# A nanobody against a methyltransferase DNA-binding domain

The surface covered by this nanobody consisted of an extended loop and the face of an adjoining helix, with aliphatic side chains lying among polar and charged ones. It belonged to a bacterial methylated-DNA-[protein]-cysteine S-methyltransferase DNA binding domain-containing protein.

Target sequence: MLSFKERVYTIVSSIPRGEILTYKQVARLAGGPRAYRAVGNILHRHTVATLPCHRVIRSDGSIGGYQWGKQKKKRLLLKEGVKV

Starting nanobody: AVQLQASGGGFVQPGGSLRLSCAASGFTVSDYRIGWFRQAPGKEREFVSAIAKFDDITYYADSVKGRFTISRDNSKNTVYLQMNSLRAEDTATYYCAAGKSPFISLNGDYEYDYWGQGTQVTVSS

Predicted starting complex, target first:
């Protein structure tokens, strides 16, 4: 049985280039529909270099935080064809 | 059975407003991405707007941004498209559709699994 954290990693890993999910969507898909702040904390603290955390944004369409800064997150999303 | 019922079309003058409804039966609208598409005679069907599943995030085609508003009323299991500042080029048959994908930027009609019948919107002076 996967932990909530492991389910979050699995879901975020599945986001294709050029697509996005919100923290609320990730939380719902991971089985904890109210736990979107925990999703944010998990993704902020992660150590997996290949995890596409930049593809998770806030429900209002703003990019939210990123481990390596908002400007890098915005550039990565633009490179992938996503306007934020 | 999964069914979508689009309604609210009509004849309206330029600058006017209409609200389209997409009522769902056989499923809960918040569990699906709901999209609006339109097709004018002789043209390909084009994306208009969508609302994500599990979240209220919305997405609009550039041609309608600022004039149209998509919303969801879970108590009525219905998605609405409020169309303001209508123009002649908005004349089309409007379709609503439901897709299983949670991803926000999927605007192609191939991403939607269930389709309602169309409702006609005609904007003419």
């Amino acid at each position: 049985m996967l932990s909530f954290k492991e389910r979050v990693y699995t879901i975020v890993s599945s986001i294709p280039r050029g697509e996005i999910l919100t923290y609320k969507q990730v939380a719902r898909l991971a089985g904890g529909p109210r736990a979107y702040r925990a999703v944010g904390n998990i993704l902020h603290r992660h150590t997996v270099a290949t995890l596409p955390c930049h593809r998770v944004i806030r429900s209002d369409g703003s990019i939210g935080g990123y481990q390596w800064g908002k400007q890098k997150k915005k550039r990565l999303l633009l490179k992938e064809g996503v306007k934020v | 059975a999964v069914q979508l019922q689009a309604s609210g079309g009509g004849f309206v003058q330029p600058g006017g407003s209409l609200r389209l409804s997409c009522a769902a039966s056989g499923f809960t609208v918040s569990d699906y991405r709901i999209g609006w598409f339109r097709q004018a005679p002789g043209k390909e069907r084009e994306f208009v707007s969508a609302i994500a599943k599990f979240d209220d995030i919305t997405y609009y085609a550039d041609s309608v941004k600022g004039r149209f508003t998509i919303s969801r009323d879970n108590s009525k299991n219905t998605v609405y498209l409020q169309m303001n500042s209508l123009r002649a080029e908005d004349t089309a048959t409007y379709y609503c559709a439901a897709g299983k994908s949670p991803f926000i930027s999927l605007n192609g009609d191939y991403e939607y699994d269930y389709w309602g019948q169309g409702t006609q919107v005609t904007v003419s002076s």

All structures and effects on binding were computed, so they are plausible estimates and not measurements. Residues are numbered sequentially along each chain, without an antibody numbering scheme.

In the starting model, Asp31 of the binder's CDR1 formed a salt bridge with target Arg28. CDR2 lay against target Thr22, Ser59 and the helix, while CDR3 mainly followed the target loop from Ile15 to Leu21. Each mutant was made from the best design so far, called the baseline, and compared with it.

## Lysine in place of Asp55

Asp55 in CDR2 hydrogen-bonded to target Thr22 and Ser59 and lay against Lys24 and Gln25. The complex with the lysine mutant was predicted to be far weaker than the baseline, and no reliable binding geometry emerged. Lysine cannot accept hydrogen bonds from hydroxyl groups as aspartate does, and target Lys24 may have repelled it.

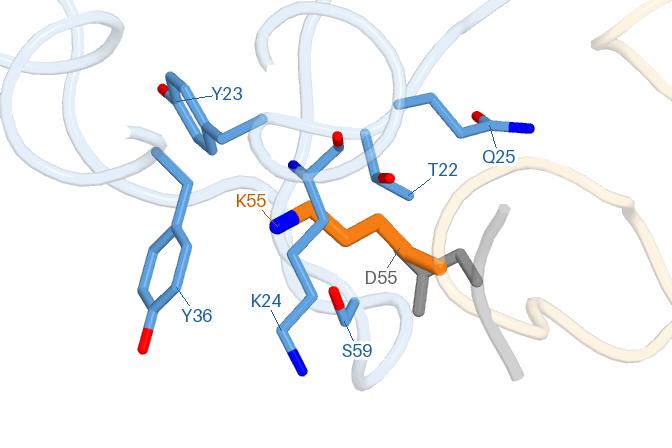
Lysine (orange) in place of Asp55 (gray), overlaid on the earlier pose, with target Thr22, Lys24, Gln25 and Ser59 in blue. Only one of the repeated predictions is pictured each time, with dashes for its possible hydrogen bonds; the discussion ignores those that don't recur across predictions.

## Tyrosine in place of Phe103

Phe103 in CDR3 rested among target Ile15, Pro16, Glu19 and Leu21. In the tyrosine mutant, the predicted interaction was greatly weakened, and the binder could not be placed with confidence. This largely nonpolar site probably lacked the room or a partner for the added hydroxyl.

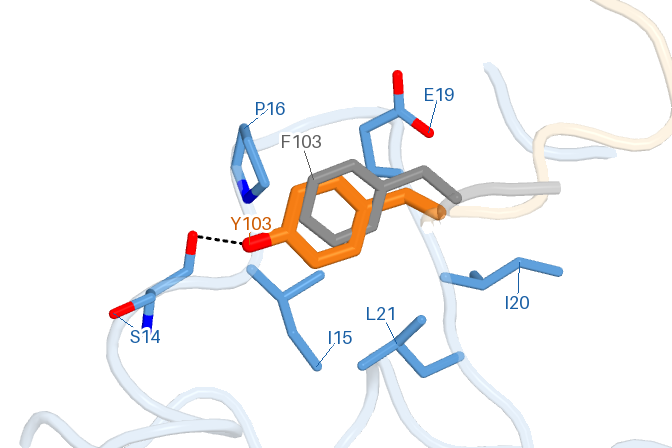
Tyrosine in place of Phe103, with target Ile15, Pro16, Glu19 and Leu21.

## Tyrosine in place of Leu106

Leu106 in CDR3 leaned on target Glu19. The binder with tyrosine here was expected to fall far short of the baseline. Its placement was uncertain, perhaps because a long, rigid ring fitted poorly where leucine had sat.

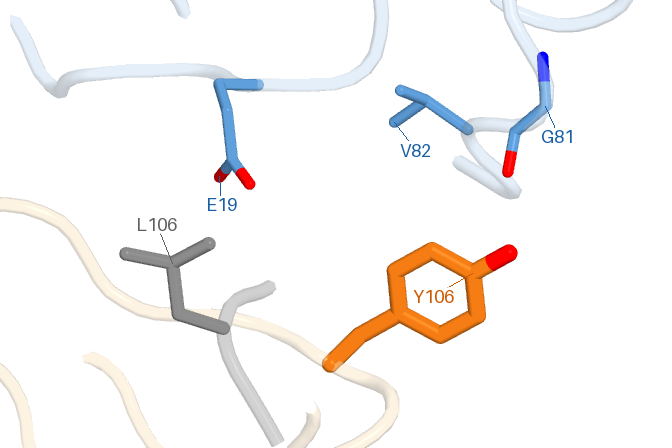
Tyrosine in place of Leu106, overlaid on the earlier pose near target Glu19, Gly81 and Val82.

## Leucine in place of Ile57, serine in place of Tyr110

Ile57 in CDR2 touched target Thr22, whereas Tyr110 in CDR3 had no persistent contact. Together, the changes were predicted to leave the nanobody binding more tightly, and both were carried forward.

Leu57 kept Thr22 and also reached target Ile20. Binder Ile104 and Leu106 gained backbone hydrogen bonds to target Glu19, while losing their packing against the stretch from Glu19 to Leu21. CDR3 seemed to have resettled along the loop, although neither change could be credited alone.

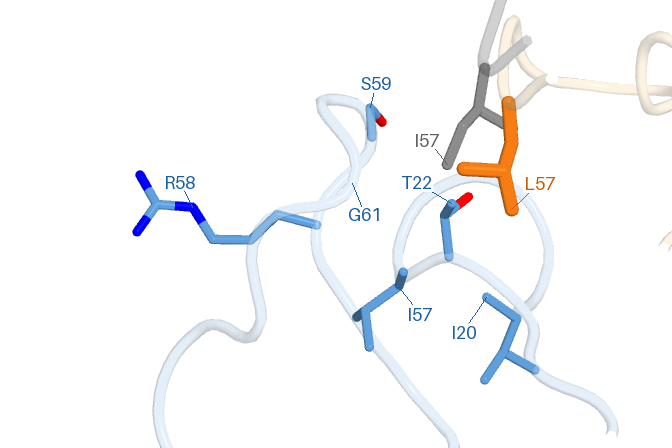
Leucine in place of Ile57, with target Ile20, Thr22 and Ser59.

## Alanine in place of Phe54, arginine in place of Leu106

Phe54 in CDR2 covered Gln25, Arg28 and Leu29 of the target helix, and the backbone of Leu106 bonded to target Glu19. The mutant complex was computed to be much weaker than the baseline and had no dependable arrangement. Either removing the ring from the helix or adding a long, charged side chain to CDR3 could have been responsible.

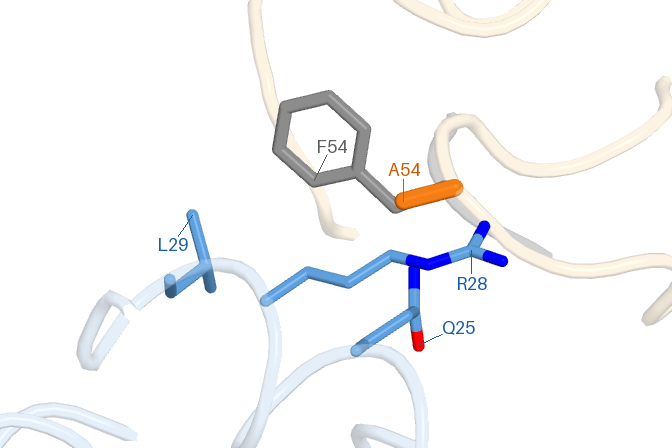
Alanine in place of Phe54, with target Gln25, Arg28 and Leu29.

## Arginine in place of Phe54, phenylalanine in place of Ile104

Phe54 lay on the target helix, and Ile104 made a backbone hydrogen bond to target Glu19. In this mutant, the modelled interaction was severely weakened, with no clear binding mode. Arginine would have brought like charge near target Arg28, and the new ring may have crowded the loop.

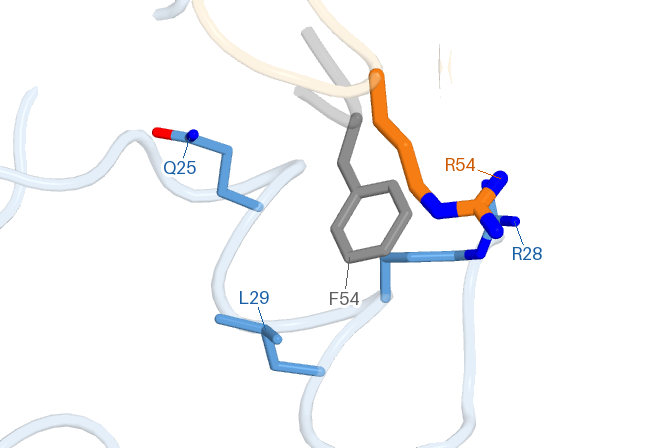
Arginine in place of Phe54, overlaid on the earlier pose beside target Gln25, Arg28 and Leu29.

## Valine in place of Ile34, tyrosine in place of Phe54

Ile34 in CDR1 made no lasting contact, while Phe54 touched target Gln25, Arg28 and Leu29. The binder with both changes roughly matched the baseline in predicted affinity, and neither was kept. Tyr54 touched the same residues, which suggested that its ring could stand in for phenylalanine in this setting.

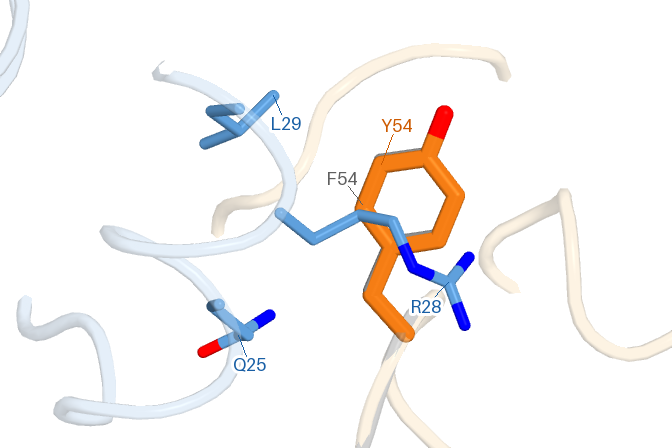
Tyrosine in place of Phe54, with target Gln25, Arg28 and Leu29.

## Phenylalanine in place of Tyr112

Tyr112 in CDR3 had no regular partner on the target. Removing its hydroxyl was predicted to leave the nanobody binding more tightly, and this mutant became the baseline.

Phe112 had no such partner either, but contacts shifted elsewhere. Binder Phe103 reached target Ser14, and binder Ile104 traded its bond to Glu19 for packing and a backbone-to-backbone hydrogen bond with target Ile20. Binder Phe54 lost touch with target Gln25, as did Leu57 with Ile20. The benefit was probably indirect, arising from the shape of CDR3.

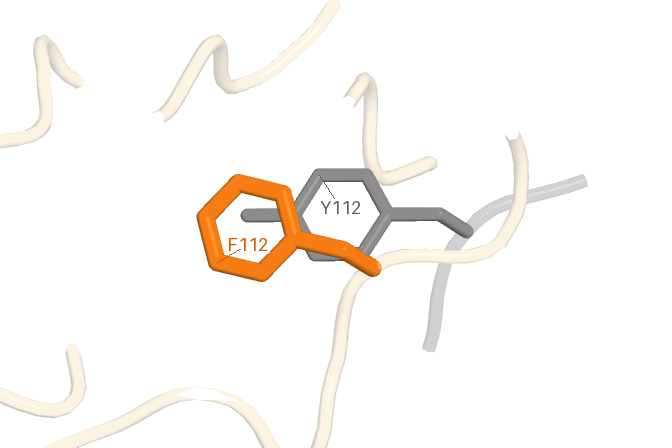
Phenylalanine in place of Tyr112, with no target residue close enough to be drawn.

## Lysine in place of Glu111

Glu111 in CDR3 did not consistently touch the target. The complex with the lysine mutant was predicted to be about as tight as the baseline, which was retained. Lys111 formed no lasting contact either, which may explain why the charge reversal mattered little.

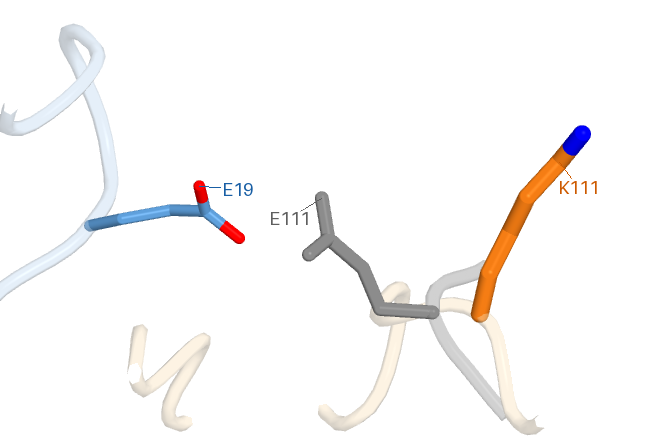
Lysine in place of Glu111, with target Glu19.

## Valine in place of Phe54, methionine in place of Pro102

Phe54 now rested on target Arg28 and Leu29. Pro102 in CDR3 touched target Leu21 and Leu29, and its backbone bonded to Gln25. In the double mutant, the computed interaction was much weaker and the docking uncertain. Valine may have covered too little of the helix, or CDR3 may have missed the rigidity of proline.

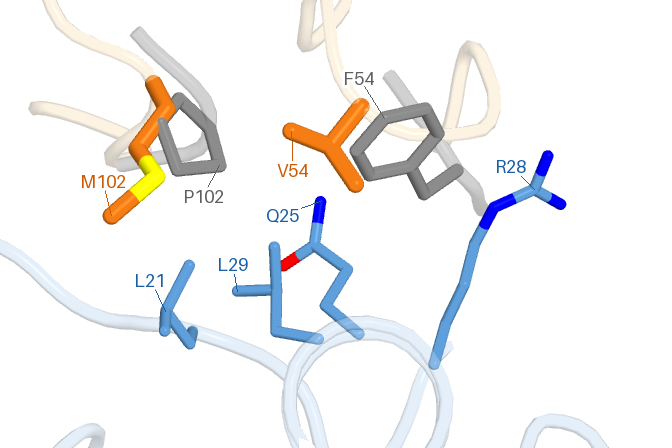
Valine in place of Phe54 and methionine in place of Pro102, with target Leu21, Gln25, Arg28 and Leu29.

## Glycine in place of Ile104

Ile104 lay against target Ile20 and paired with its backbone. The binder with glycine was predicted to underperform the baseline by a wide margin and found no convincing position. Glycine removed the hydrophobic side chain and probably made the backbone harder to hold in register.

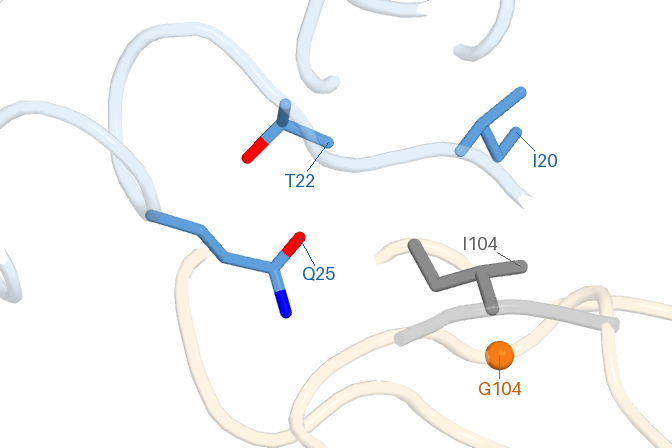
Glycine in place of Ile104, overlaid on the earlier pose near target Ile20, Thr22 and Gln25.

## Tyrosine in place of both Phe54 and Ser110

Phe54 contacted target Arg28 and Leu29, while Ser110 had no stable contact. The changes were expected to leave the nanobody binding far less tightly. Tyr54 kept the helix contacts, and the restored Tyr110 lay against target Glu19. Its bulk may have disturbed CDR3 there, but a cost from Tyr54 could not be excluded.

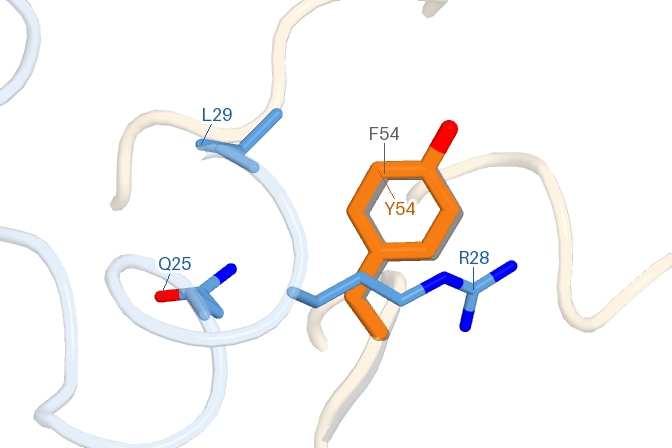
Tyrosine in place of Phe54, beside target Gln25, Arg28 and Leu29.

## Tyrosine in place of Phe54, isoleucine in place of Leu57

Phe54 sat on target Arg28 and Leu29, and Leu57 on target Thr22. The mutant complex was modelled as far weaker than the baseline. Both new residues kept the same partners, so the contacts did not explain the loss.

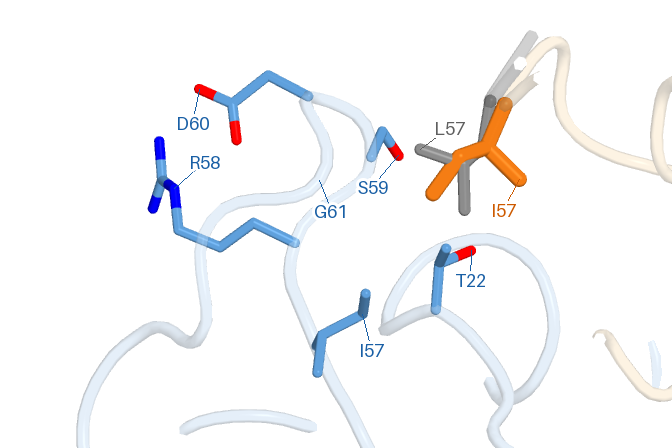
Isoleucine in place of Leu57, with target Thr22, Ser59 and Gly61.

## Tyrosine in place of Phe54, asparagine in place of Glu111

Of these two binder residues, only Phe54 regularly touched the target, at Arg28 and Leu29. In the mutant, the predicted interaction was weakened, although contacts at both positions were unchanged. Tyr54 had now appeared in three weaker mutants of this baseline, hinting at a cost for its hydroxyl, but it had not been tested alone.

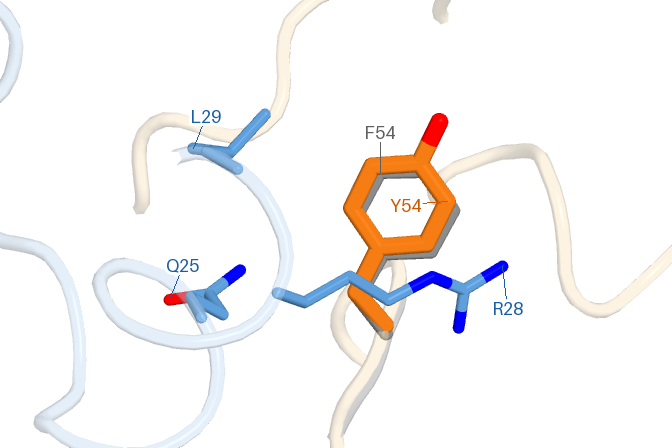
Tyrosine in place of Phe54, near target Gln25, Arg28 and Leu29.

## Asparagine in place of Leu57, glutamate in place of Leu106

Leu57 touched target Thr22, and in this baseline Leu106 lay against target Ile20 and Val82. The binder with both polar replacements was computed to trail the baseline badly, with no well-defined placement. Hydrophobic packing was probably lost, and glutamate may also have been repelled by target Glu19.

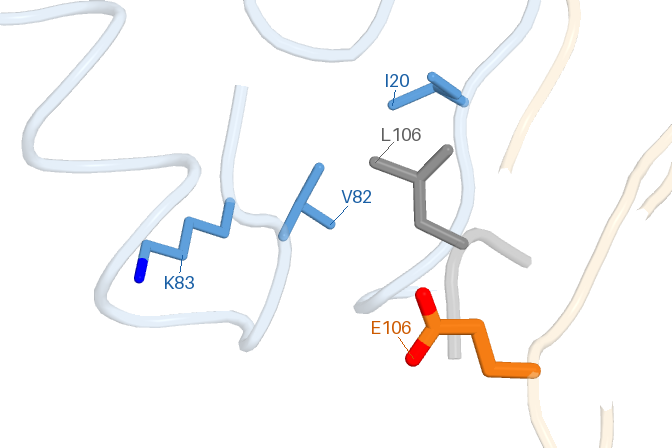
Glutamate in place of Leu106, overlaid on the earlier pose near target Ile20, Val82 and Lys83.

## Serine in place of Leu57, tryptophan in place of Phe103

Leu57 met target Thr22, while Phe103 nestled among target Ser14, Ile15, Pro16, Glu19 and Leu21. These changes were predicted to leave the nanobody binding much less tightly, and its orientation was unresolved. Tryptophan, like tyrosine, may have been too large for the site, although shortening residue 57 could also have contributed.

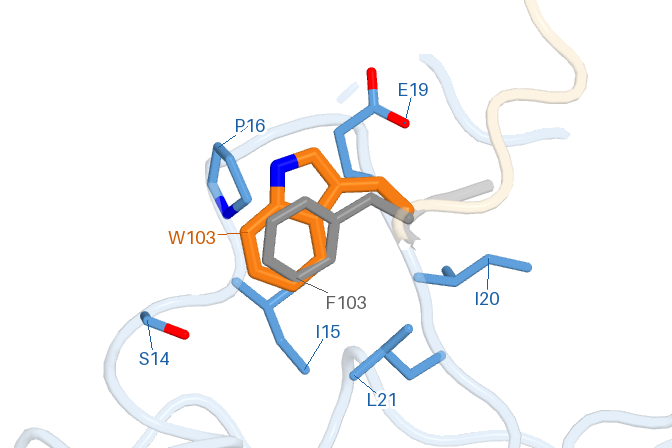
Tryptophan in place of Phe103, with target Ser14, Ile15, Pro16, Glu19 and Leu21.

## Glutamate in place of Phe54, glutamine in place of Asp55

Phe54 covered target Arg28 and Leu29, and Asp55 hydrogen-bonded to target Thr22 and Ser59. The mutant complex was expected to be far looser than the baseline and yielded no trustworthy geometry. Any attraction between glutamate and Arg28 apparently failed to offset the loss of both the ring and the short carboxylate.

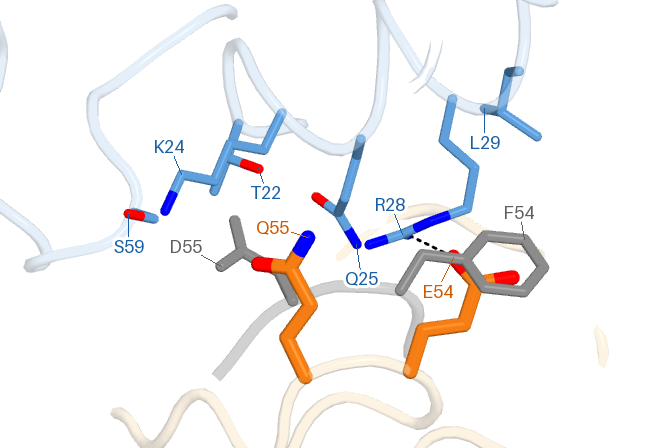
Glutamate in place of Phe54 and glutamine in place of Asp55, with target Thr22, Arg28, Leu29 and Ser59.

## Glutamine in place of Phe54

This change alone replaced the ring lying on target Arg28 and Leu29. In the glutamine mutant, the predicted interaction was sharply weakened, and no secure binding mode remained. A flexible amide was probably a poor substitute for a flat, nonpolar face against leucine and the arginine side chain.

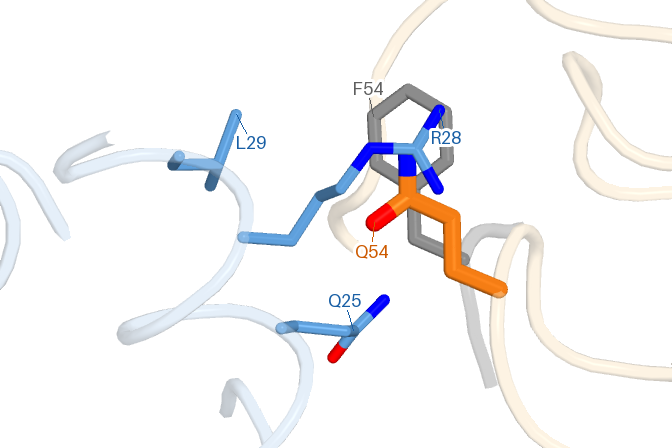
Glutamine in place of Phe54, overlaid on the earlier pose beside target Gln25, Arg28 and Leu29.

## Methionine in place of Ile34, asparagine in place of Asp109

Neither Ile34 in CDR1 nor Asp109 in CDR3 was in sustained contact with the target. The binder with both changes was predicted to outbind the baseline, and both were kept. The new residues also lacked lasting contacts, leaving the gain unexplained. Altered packing within the nanobody, or less negative charge on a loop facing target Glu19, were possible causes.

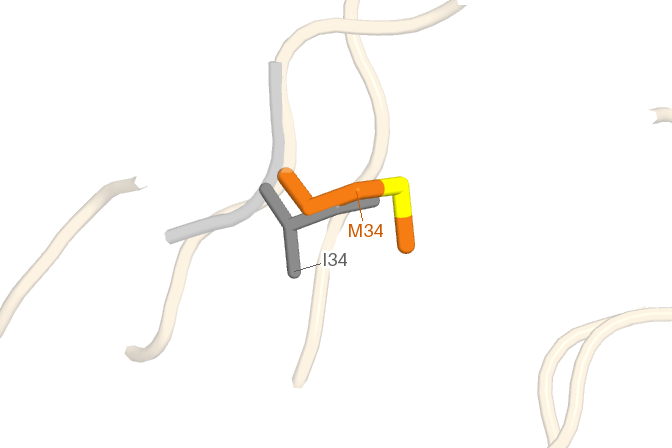
Methionine in place of Ile34, with no target residue near enough to be shown.

## The final design and the target's preferences

This last mutant was the best overall, with far stronger predicted binding than the starting nanobody and a confidently modelled interface. It carried methionine in place of Ile34, leucine in place of Ile57, asparagine in place of Asp109, serine in place of Tyr110 and phenylalanine in place of Tyr112. In its model, Ser110 hydrogen-bonded to target Glu19.

Final sequence: AVQLQASGGGFVQPGGSLRLSCAASGFTVSDYRMGWFRQAPGKEREFVSAIAKFDDLTYYADSVKGRFTISRDNSKNTVYLQMNSLRAEDTATYYCAAGKSPFISLNGNSEFDYWGQGTQVTVSS

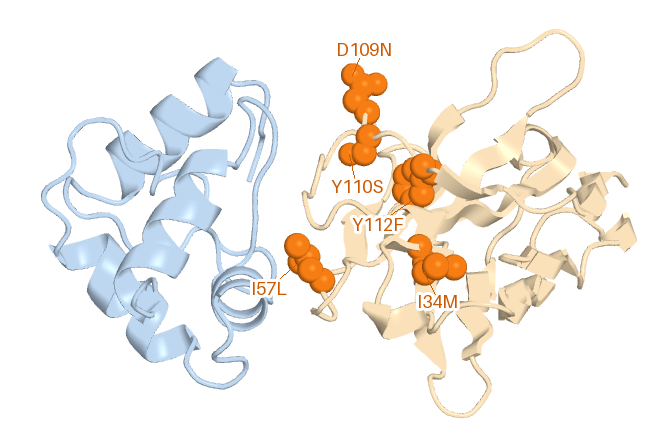
The final complex, with the target in pale blue, the binder in pale orange and the side chains that differ from the start as orange spheres.

In CDR2, the predictions favored phenylalanine at 54 over target Arg28 and Leu29, aspartate at 55 against the hydroxyls of Thr22 and Ser59, and leucine at 57 beside Thr22. In CDR3, they favored phenylalanine at 103 in the site around target Ile15, Pro16 and Leu21, with aliphatic residues at 104 and 106 beside Ile20. Binder Pro102 and Asp31 also supported the interface, although the first was changed only in a pair and the second never.

The predictions disfavored positive charge at 55, nonaromatic residues at 54, larger rings at 103, glycine at 104 and tyrosine at 106. Charged residues at 106 and polar ones at 57 also fared poorly, though only paired changes tested them. The favored designs kept the central side chains intact and differed at the edge of the interface or behind it.